The target is a bacterial plasmid stabilization protein.

Target sequence: MILARTERFKKEFTRLPLSLKGRAEKQLALLLQNPAHPSLHVEKMRGYPDIWEGRIAEGYRFTFQITGTAYLLRRIGTHDILKRP

Starting nanobody, numbered sequentially along the chain: QVQLVESGGGLVQAGDSLRVSCAGSGFDFSLDSVGWFRQAPGKEREFVASILFESMKYYADSVRGRFTISRDNAESMMYLQMNSLKPEDTAVYYCAAANGISLDIVYRGGYDYWGQGTQVTVSS

Predicted complex (target, then binder):
Amino acid sequence: MILARTERFKKEFTRLPLSLKGRAEKQLALLLQNPAHPSLHVEKMRGYPDIWEGRIAEGYRFTFQITGTAYLLRRIGTHDILKRP
Amino acid sequence: QVQLVESGGGLVQAGDSLRVSCAGSGFDFSLDSVGWFRQAPGKEREFVASILFESMKYYADSVRGRFTISRDNAESMMYLQMNSLKPEDTAVYYCAAANGISLDIVYRGGYDYWGQGTQVTVSS
């Protein structure tokens, strides 16, 4: 599996609190290693076919799609991103 | 069209330090993976160091503690600071980049783009 990032994801990542950027990178690397890892809390989003959510930290989430051999990272930020994943 | 150009190689003595640089054009180094590899005469190309995302750094055991990889995305530059150089560090050093992140890319050299290489020679 390969991680790919949208331009929106890249911009939102740079806006994360500095203290959370390292943890975000760790969780994304963990998605590659073991998508079933309990700390990720990967779940399919209701009402949004083919979109999944995962957890960075308390109050922080990311969203992605699975496209063939890639995880396409869409959004990252506070829990509010789940309103428009 | 992506181009990567290394610079800063040269001849130094054992114990010296050297910094090699990689300049990218047609490529945004804020992309997913960048790394350094090296190839000595008669040997296979080997992993030296890489950065995943912005700050996750990986090093080969043979260089850990002596080499430091860094990147400057605003300037589209990547650097390898090489301290306490040894004759066995003599090689052509290549920078590499990819638009995706994979653990196999990091260790096995599956990068999309490669530079032409810069020679580093460490005399005893």

All structures and changes in binding described here are computed predictions, and none has been confirmed by measurement.

The first mutant carries Ser30→Arg and Asp32→Ile in the nanobody's CDR1, where Ser30 has no steady partner and Asp32 forms a salt bridge with target Arg5. It is inferior by the score to the starting design, which remains the current lead. No reliable binding mode emerges, plausibly because isoleucine cannot pair with the arginine's charge.

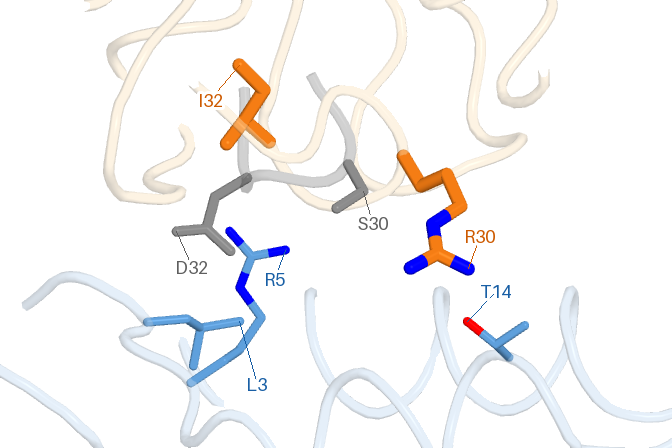
Asp32→Ile and Ser30→Arg are shown with old side chains in gray, new ones in orange, and target Leu3, Arg5 and Thr14 in blue. In every panel, a dashed line is a polar contact in that particular model; a bond that most other predictions lack is treated as absent in the text.

Asp28→Thr and Leu31→Pro replace an unengaged aspartate and a leucine that grazes target Arg5. The score is essentially unchanged, and neither is kept. Thr28 stays unengaged and Pro31 grazes the same arginine, suggesting that little depends on either side chain.

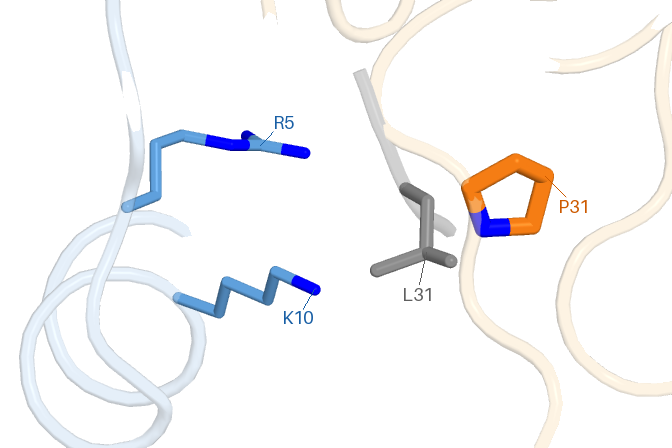
Leu31→Pro is shown with target Arg5 and Lys10.

Ser55→Asp alters a CDR2 residue hydrogen-bonded to target Glu25, while Ile101→Asn alters a CDR3 residue whose backbone pairs with that of target Leu3. This mutant is inferior by the score and is dropped. Its placement is uncertain, but a carboxylate beside Glu25 could be repelled, and asparagine may suit the nonpolar Leu3 poorly.

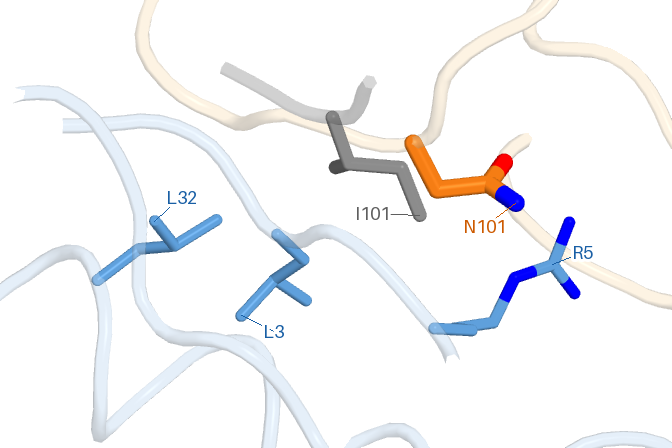
Ile101→Asn is shown with target Leu3, Arg5 and Leu32.

Ser30→Trp and Leu31→Gln revisit the free serine and the leucine at the edge of target Arg5. The result is level with the current lead, which stays. Gln31 makes a backbone hydrogen bond with Arg5 and rests against target Lys10, apparently to little advantage, while Trp30 finds no partner.

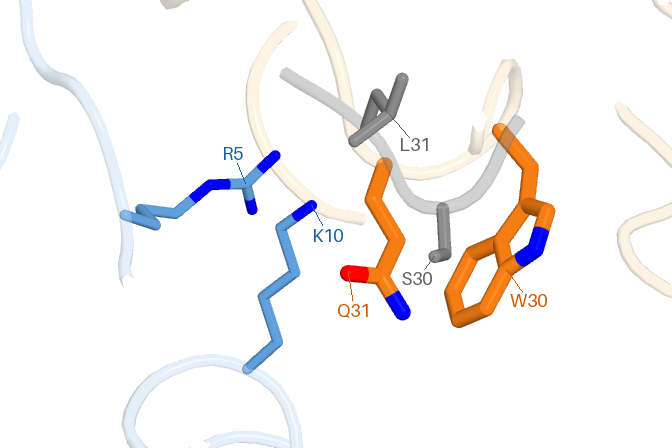
Leu31→Gln and Ser30→Trp appear with target Arg5 and Lys10.

Leu31→Ile, Asp32→Glu, Phe53→Ile and Ile101→Leu come together. The first two positions face target Arg5, Phe53 nestles among target Leu3, Arg5, Glu25 and Leu28, and Ile101 bonds to the Leu3 backbone. By the score the combination is inferior, and it is discarded. No dependable complex is predicted; losing the broad aromatic ring is one possible cause among several.

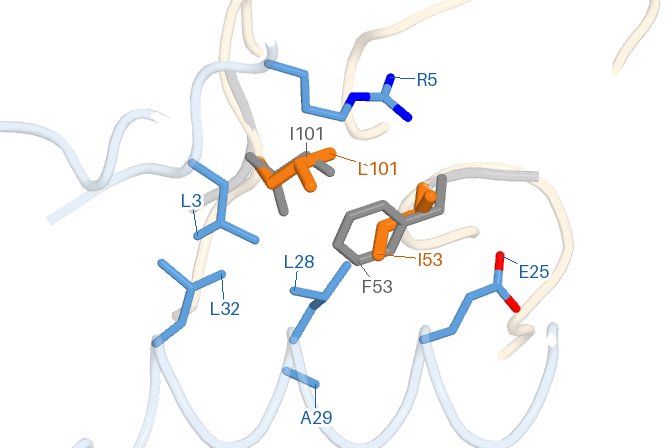
Phe53→Ile and Ile101→Leu appear with target Leu3, Arg5, Glu25, Leu28, Ala29 and Leu32.

Met56→Leu changes a side chain lying against target Glu25 and Ala29, and Gly100→Arg a residue that skims target Ile2 and Leu3. The mutant is superior by the score and becomes the current lead. Leu56 contacts target Glu25 and Lys26 and makes a backbone hydrogen bond with Glu25, while binder Ile101 now packs against target Leu3. Arg100 only brushes Ile2, so a better fit of leucine to the helix is a plausible, though unisolated, explanation.

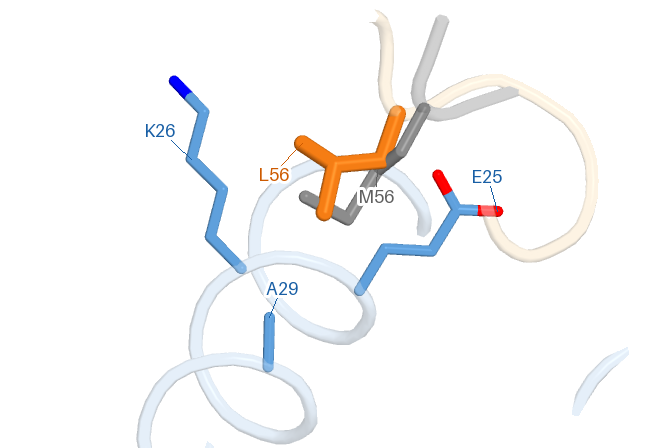
Met56→Leu is shown with target Glu25, Lys26 and Ala29.

Asp32→Ser and Leu56→Arg replace the partner of target Arg5 and the new leucine on target Glu25 and Lys26. The pair proves far inferior by the score and is rejected. The nanobody cannot be placed with confidence, perhaps because it gives up a salt bridge while bringing positive charge toward Lys26.

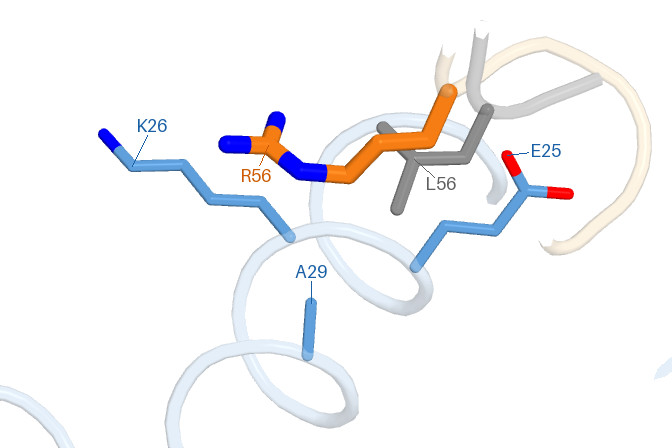
Leu56→Arg is shown with target Glu25, Lys26 and Ala29.

The next mutant combines Leu31→Asp, Phe53→Trp, Ser55→Ile and Ile101→Tyr. In the current lead, Leu31 meets target Arg5 and Lys10, Phe53 covers target Leu3, Glu25 and Leu28, Ser55 bonds to Glu25, and Ile101 holds Leu3. Far inferior by the score, the set is abandoned. It yields no trustworthy structure, though three enlarged side chains could crowd the interface, and isoleucine lacks the serine's hydroxyl.

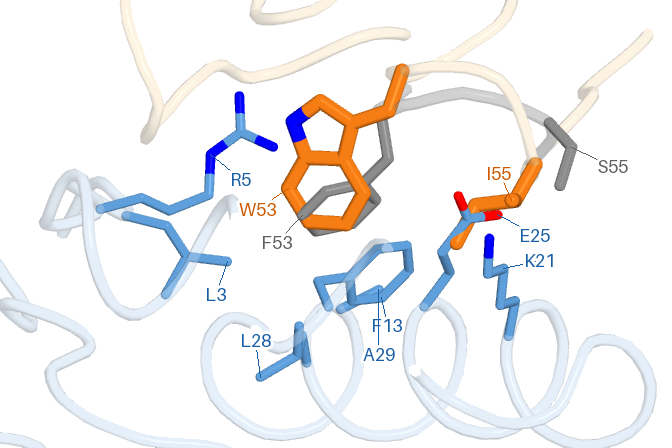
Phe53→Trp and Ser55→Ile are laid onto the earlier design's pose, with target residues including Leu3, Glu25 and Leu28.

Ser30→Asp, Leu31→Pro and Gly110→Phe follow. Of the old residues only Leu31 engages the target, through a backbone hydrogen bond with Arg5 and packing against Lys10. This mutant is superior by the score, and all three mutations carry forward. None of the new residues holds a steady contact, but binder Phe53 and Ile101 both gain packing against target Arg5. The benefit may be indirect, through loop shape, since Pro31 brought no gain in its earlier pairing.

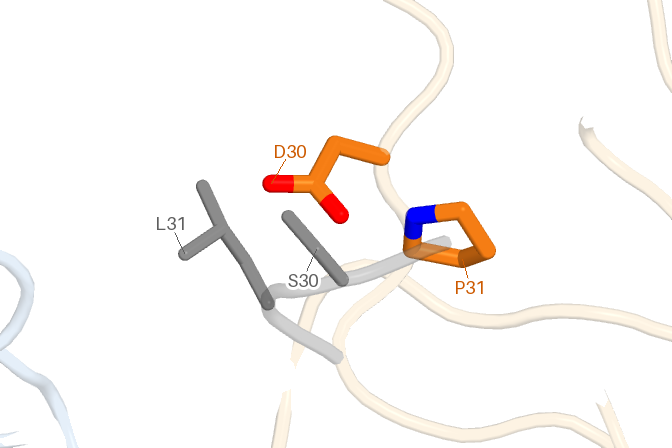
Leu31→Pro and Ser30→Asp are shown with the old binder laid onto the new pose and no target residue close enough to draw.

Glu54→Arg reverses a charge that sits near target Glu25, with which it shares a backbone hydrogen bond, and Leu103→Phe enlarges a residue resting on target Leu32 and Gln33. The outcome is far inferior by the score, so the current lead stands. No convincing pose is found. Any relief of repulsion between the glutamates seems outweighed, perhaps by the ring's bulk or by arginine approaching target Lys21.

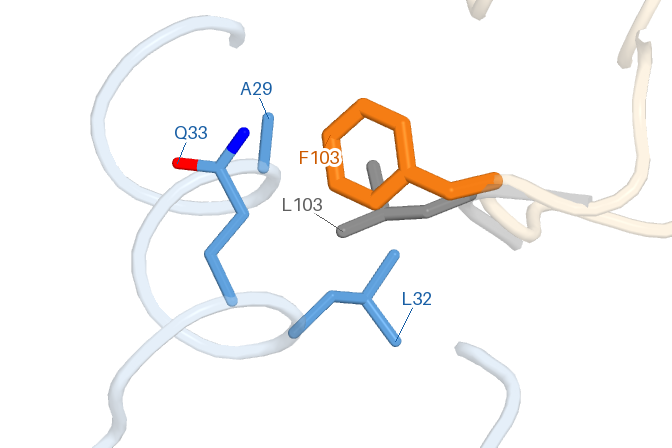
Leu103→Phe is shown with target Ala29, Leu32 and Gln33.

Phe29→Ser, Arg100→Val and Tyr107→Glu, all at positions now lacking steady contact, accompany Ile101→Val, at the residue lying on target Leu3 and Arg5. Superior by the score, this mutant takes over as the current lead. Ser29 hydrogen-bonds to target Glu7 and Lys10, Val100 packs against target Ile2 as binder Ser102 lets go, and Val101 keeps its hold on Leu3. Binder Asp32 and Glu54 gain salt bridges to target Lys10 and Lys21, respectively. Valine favors extended backbones and may suit pairing with the target's strand, although the new polar contacts could matter as much.

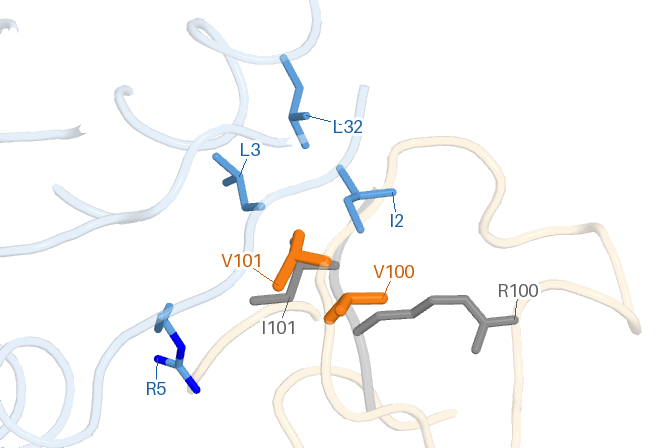
Ile101→Val and Arg100→Val appear with target Ile2, Leu3, Arg5 and Leu32.

Ser33→Thr and Val106→Ser affect two residues with no lasting target contact. The pair is superior by the score and is retained. Neither new residue engages the target, and although binder Ser102 returns to target Ile2, the contacts do not clearly explain the gain.

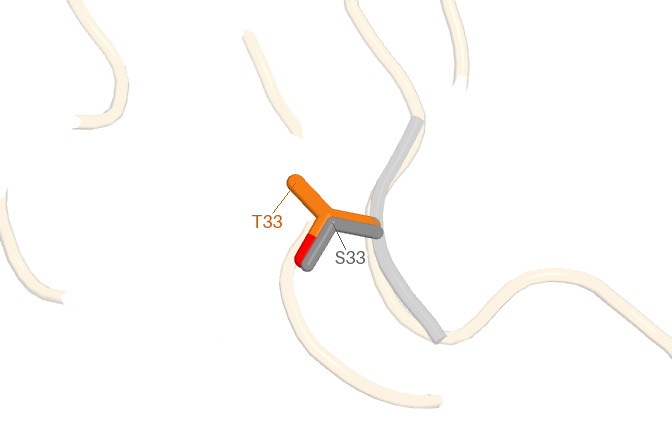
Ser33→Thr is shown with no target residue near enough to draw.

Val34→Ile and Asn99→Asp, at noncontacting positions, join Val100→Gly and Val101→Ile, whose valines lie on target Ile2 and Leu3, respectively. The mutant is inferior by the score and is set aside. Ile101 keeps the backbone bond and reaches target Arg5, but Gly100 only skims the strand and binder Ser102 loses its packing. Leaving Ile2 less covered and the loop more flexible may account for the decline.

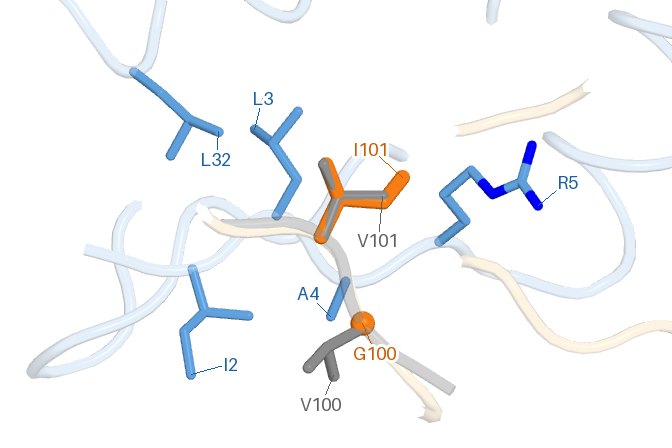
Val101→Ile and Val100→Gly appear with target Ile2, Leu3, Ala4, Arg5 and Leu32.

Asp104→Arg and Ile105→Phe change neighboring CDR3 residues that have no steady partner on the target. By the score this mutant is superior, and it becomes the current lead. The new side chains are equally unengaged and binder Ser102 eases off target Ile2, so the contacts leave the improvement unexplained.

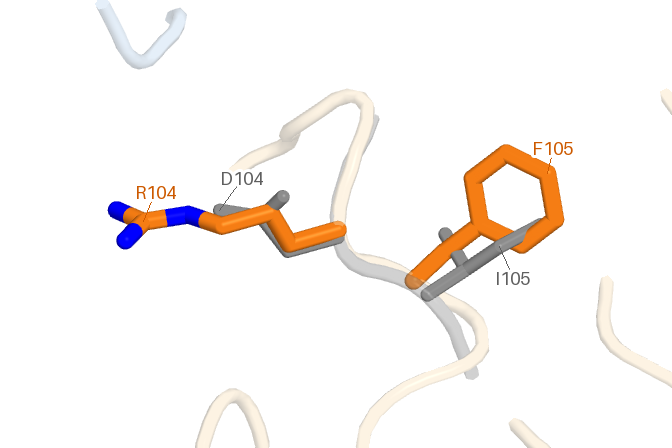
Asp104→Arg and Ile105→Phe are shown with no target residue within drawing range.

Val100→His and Leu103→Phe put rings in place of aliphatic side chains, the first on target Ile2 and Ala4, the second on target Leu32 and Gln33. The result is far inferior by the score and is not kept. His100 retains Ile2 but loses Ala4, while Phe103 keeps both partners and adds target Ala29. Touching more residues need not mean fitting better, and at least one site seems to prefer the smaller aliphatic shape.

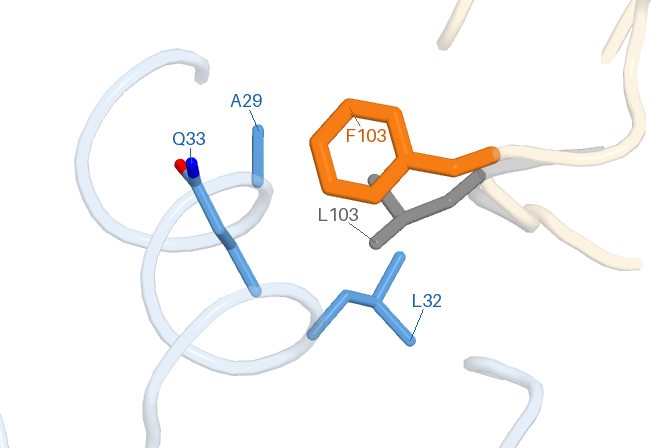
Leu103→Phe appears with target Ala29, Leu32 and Gln33.

Asp28→Thr, at a position without steady contact, is paired with Val101→Ile, at the residue that bonds to and packs against target Leu3. The score is about the same, and the current lead is unchanged. Thr28 remains free and Ile101 reproduces the valine's contacts, suggesting that either β-branched residue serves at position 101.

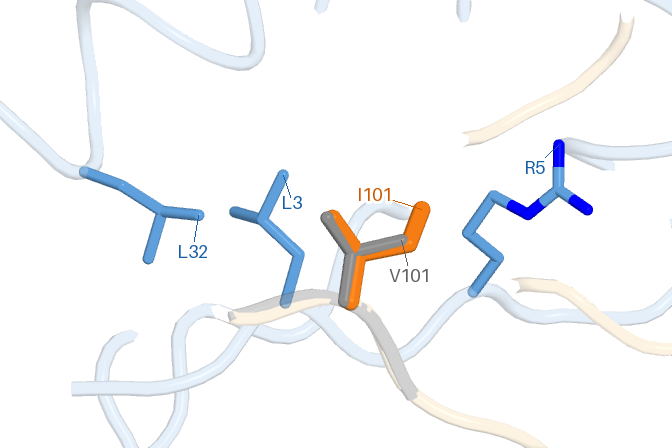
Val101→Ile is shown with target Leu3, Arg5 and Leu32.

Asp32→Glu lengthens the side chain bridging target Arg5 and Lys10, and Leu103→Lys puts a charge where leucine meets target Leu32 and Gln33. Inferior by the score, the pair is dropped. Glu32 bridges only Arg5, and Lys103 scarcely reaches the leucine's partners. Binder Ser29 loses both hydrogen bonds and Val101 shifts its packing from target Leu3 to Leu32, though binder Leu56 regains target Lys26. The longer acid probably disturbs the polar network, and lysine may be a poor substitute for nonpolar packing.

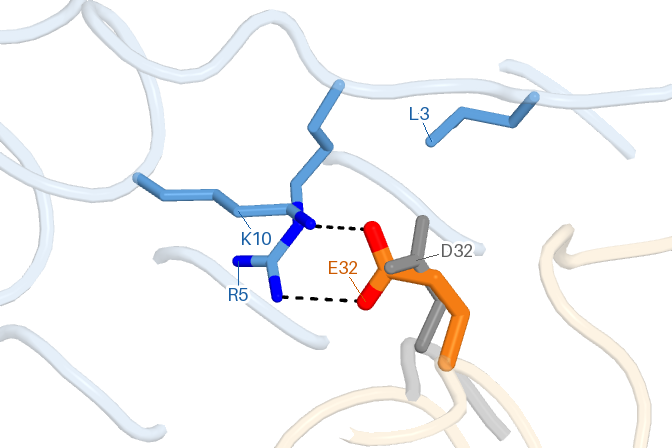
Asp32→Glu is shown with target Leu3, Arg5 and Lys10.

Leu52→Glu changes a residue that grazes target Glu25. With it comes Glu54→Ile, replacing a glutamate that lies on target Phe13, bridges to target Lys21 and shares a backbone hydrogen bond with Glu25. The mutant is far inferior by the score and is rejected. Glu52 finds no partner, and Ile54 settles on target Glu25, Leu28 and Ala29. Binder Phe53 loses target Leu3 and Glu25, and binder Asp32 loses target Lys10. Glu54 may therefore help align the whole interface, despite the like charge nearby.

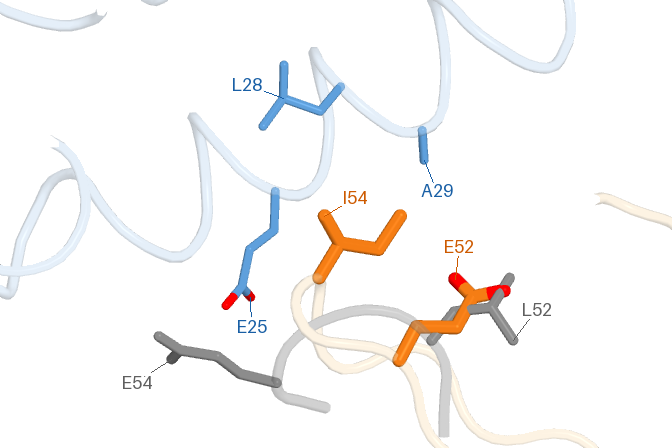
Glu54→Ile and Leu52→Glu appear with target Glu25, Leu28 and Ala29, the old binder laid onto the new pose.

Val100→Asn and Ser102→Met replace the valine on target Ile2 and Ala4 and a serine in light contact with target Met1, Ile2 and Leu32. By the score the pair is far inferior, and the current lead holds. Both new residues touch Ile2, but the packing against Ala4 is gone. A polar amide may suit this nonpolar patch badly, or methionine may crowd it.

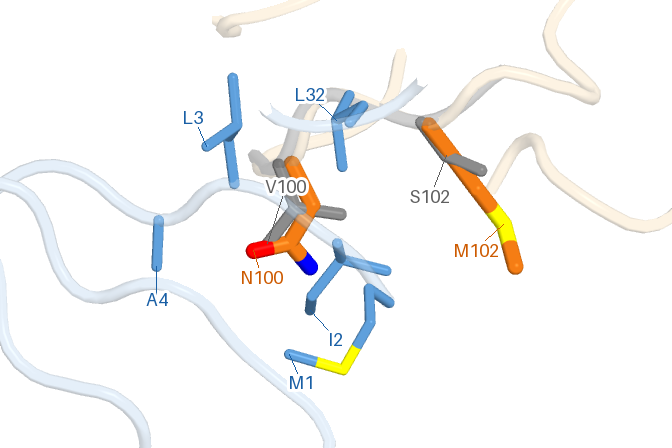
Val100→Asn and Ser102→Met appear with target Met1, Ile2, Leu3, Ala4 and Leu32.

The best design overall is the lead that acquired Asp104→Arg and Ile105→Phe. It is far superior to the starting nanobody by the score, and its interface is predicted with confidence.

Final sequence: QVQLVESGGGLVQAGDSLRVSCAGSGFDSDPDTVGWFRQAPGKEREFVASILFESLKYYADSVRGRFTISRDNAESMMYLQMNSLKPEDTAVYYCAAANVVSLRFSERGFYDYWGQGTQVTVSS

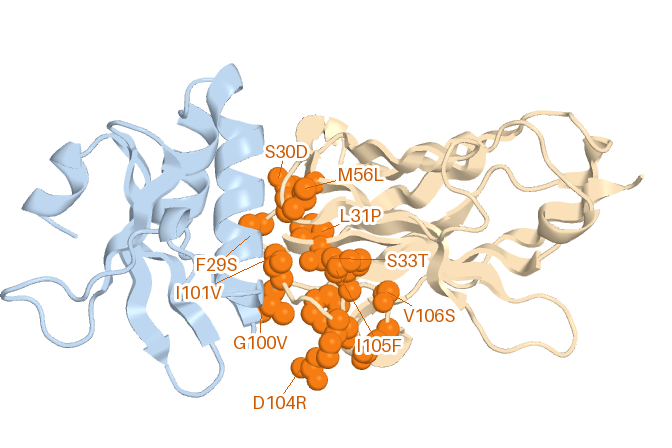
The final complex is shown with the target in pale blue, the binder in pale orange, and side chains that differ from the start as orange spheres.

The predictions favor a binder that engages this target with all three loops. In CDR1, they favor a small polar Ser29 for target Glu7 and Lys10, and a short acidic Asp32 for target Arg5 and Lys10. In CDR2, aromatic Phe53 spans target Leu3, Arg5, Glu25 and Leu28, acidic Glu54 pairs with target Lys21, and Ser55 and Leu56 offer hydrogen bonds and packing to target Glu25. CDR3 calls for aliphatic side chains: Val100 on target Ile2 and Ala4, valine or isoleucine at 101 with its backbone bonded to target Leu3, and Leu103 on target Leu32 and Gln33.

Predicted binding suffers in mutants that replace binder Asp32, Phe53, Glu54 or Ser55, put a positive charge at 56, put a ring or charge at 103, or exchange Val100 for glycine or a polar residue. Positions outside the contact surface appear more tolerant and may help indirectly. Because every mutant carries several mutations, each single-residue preference remains an inference.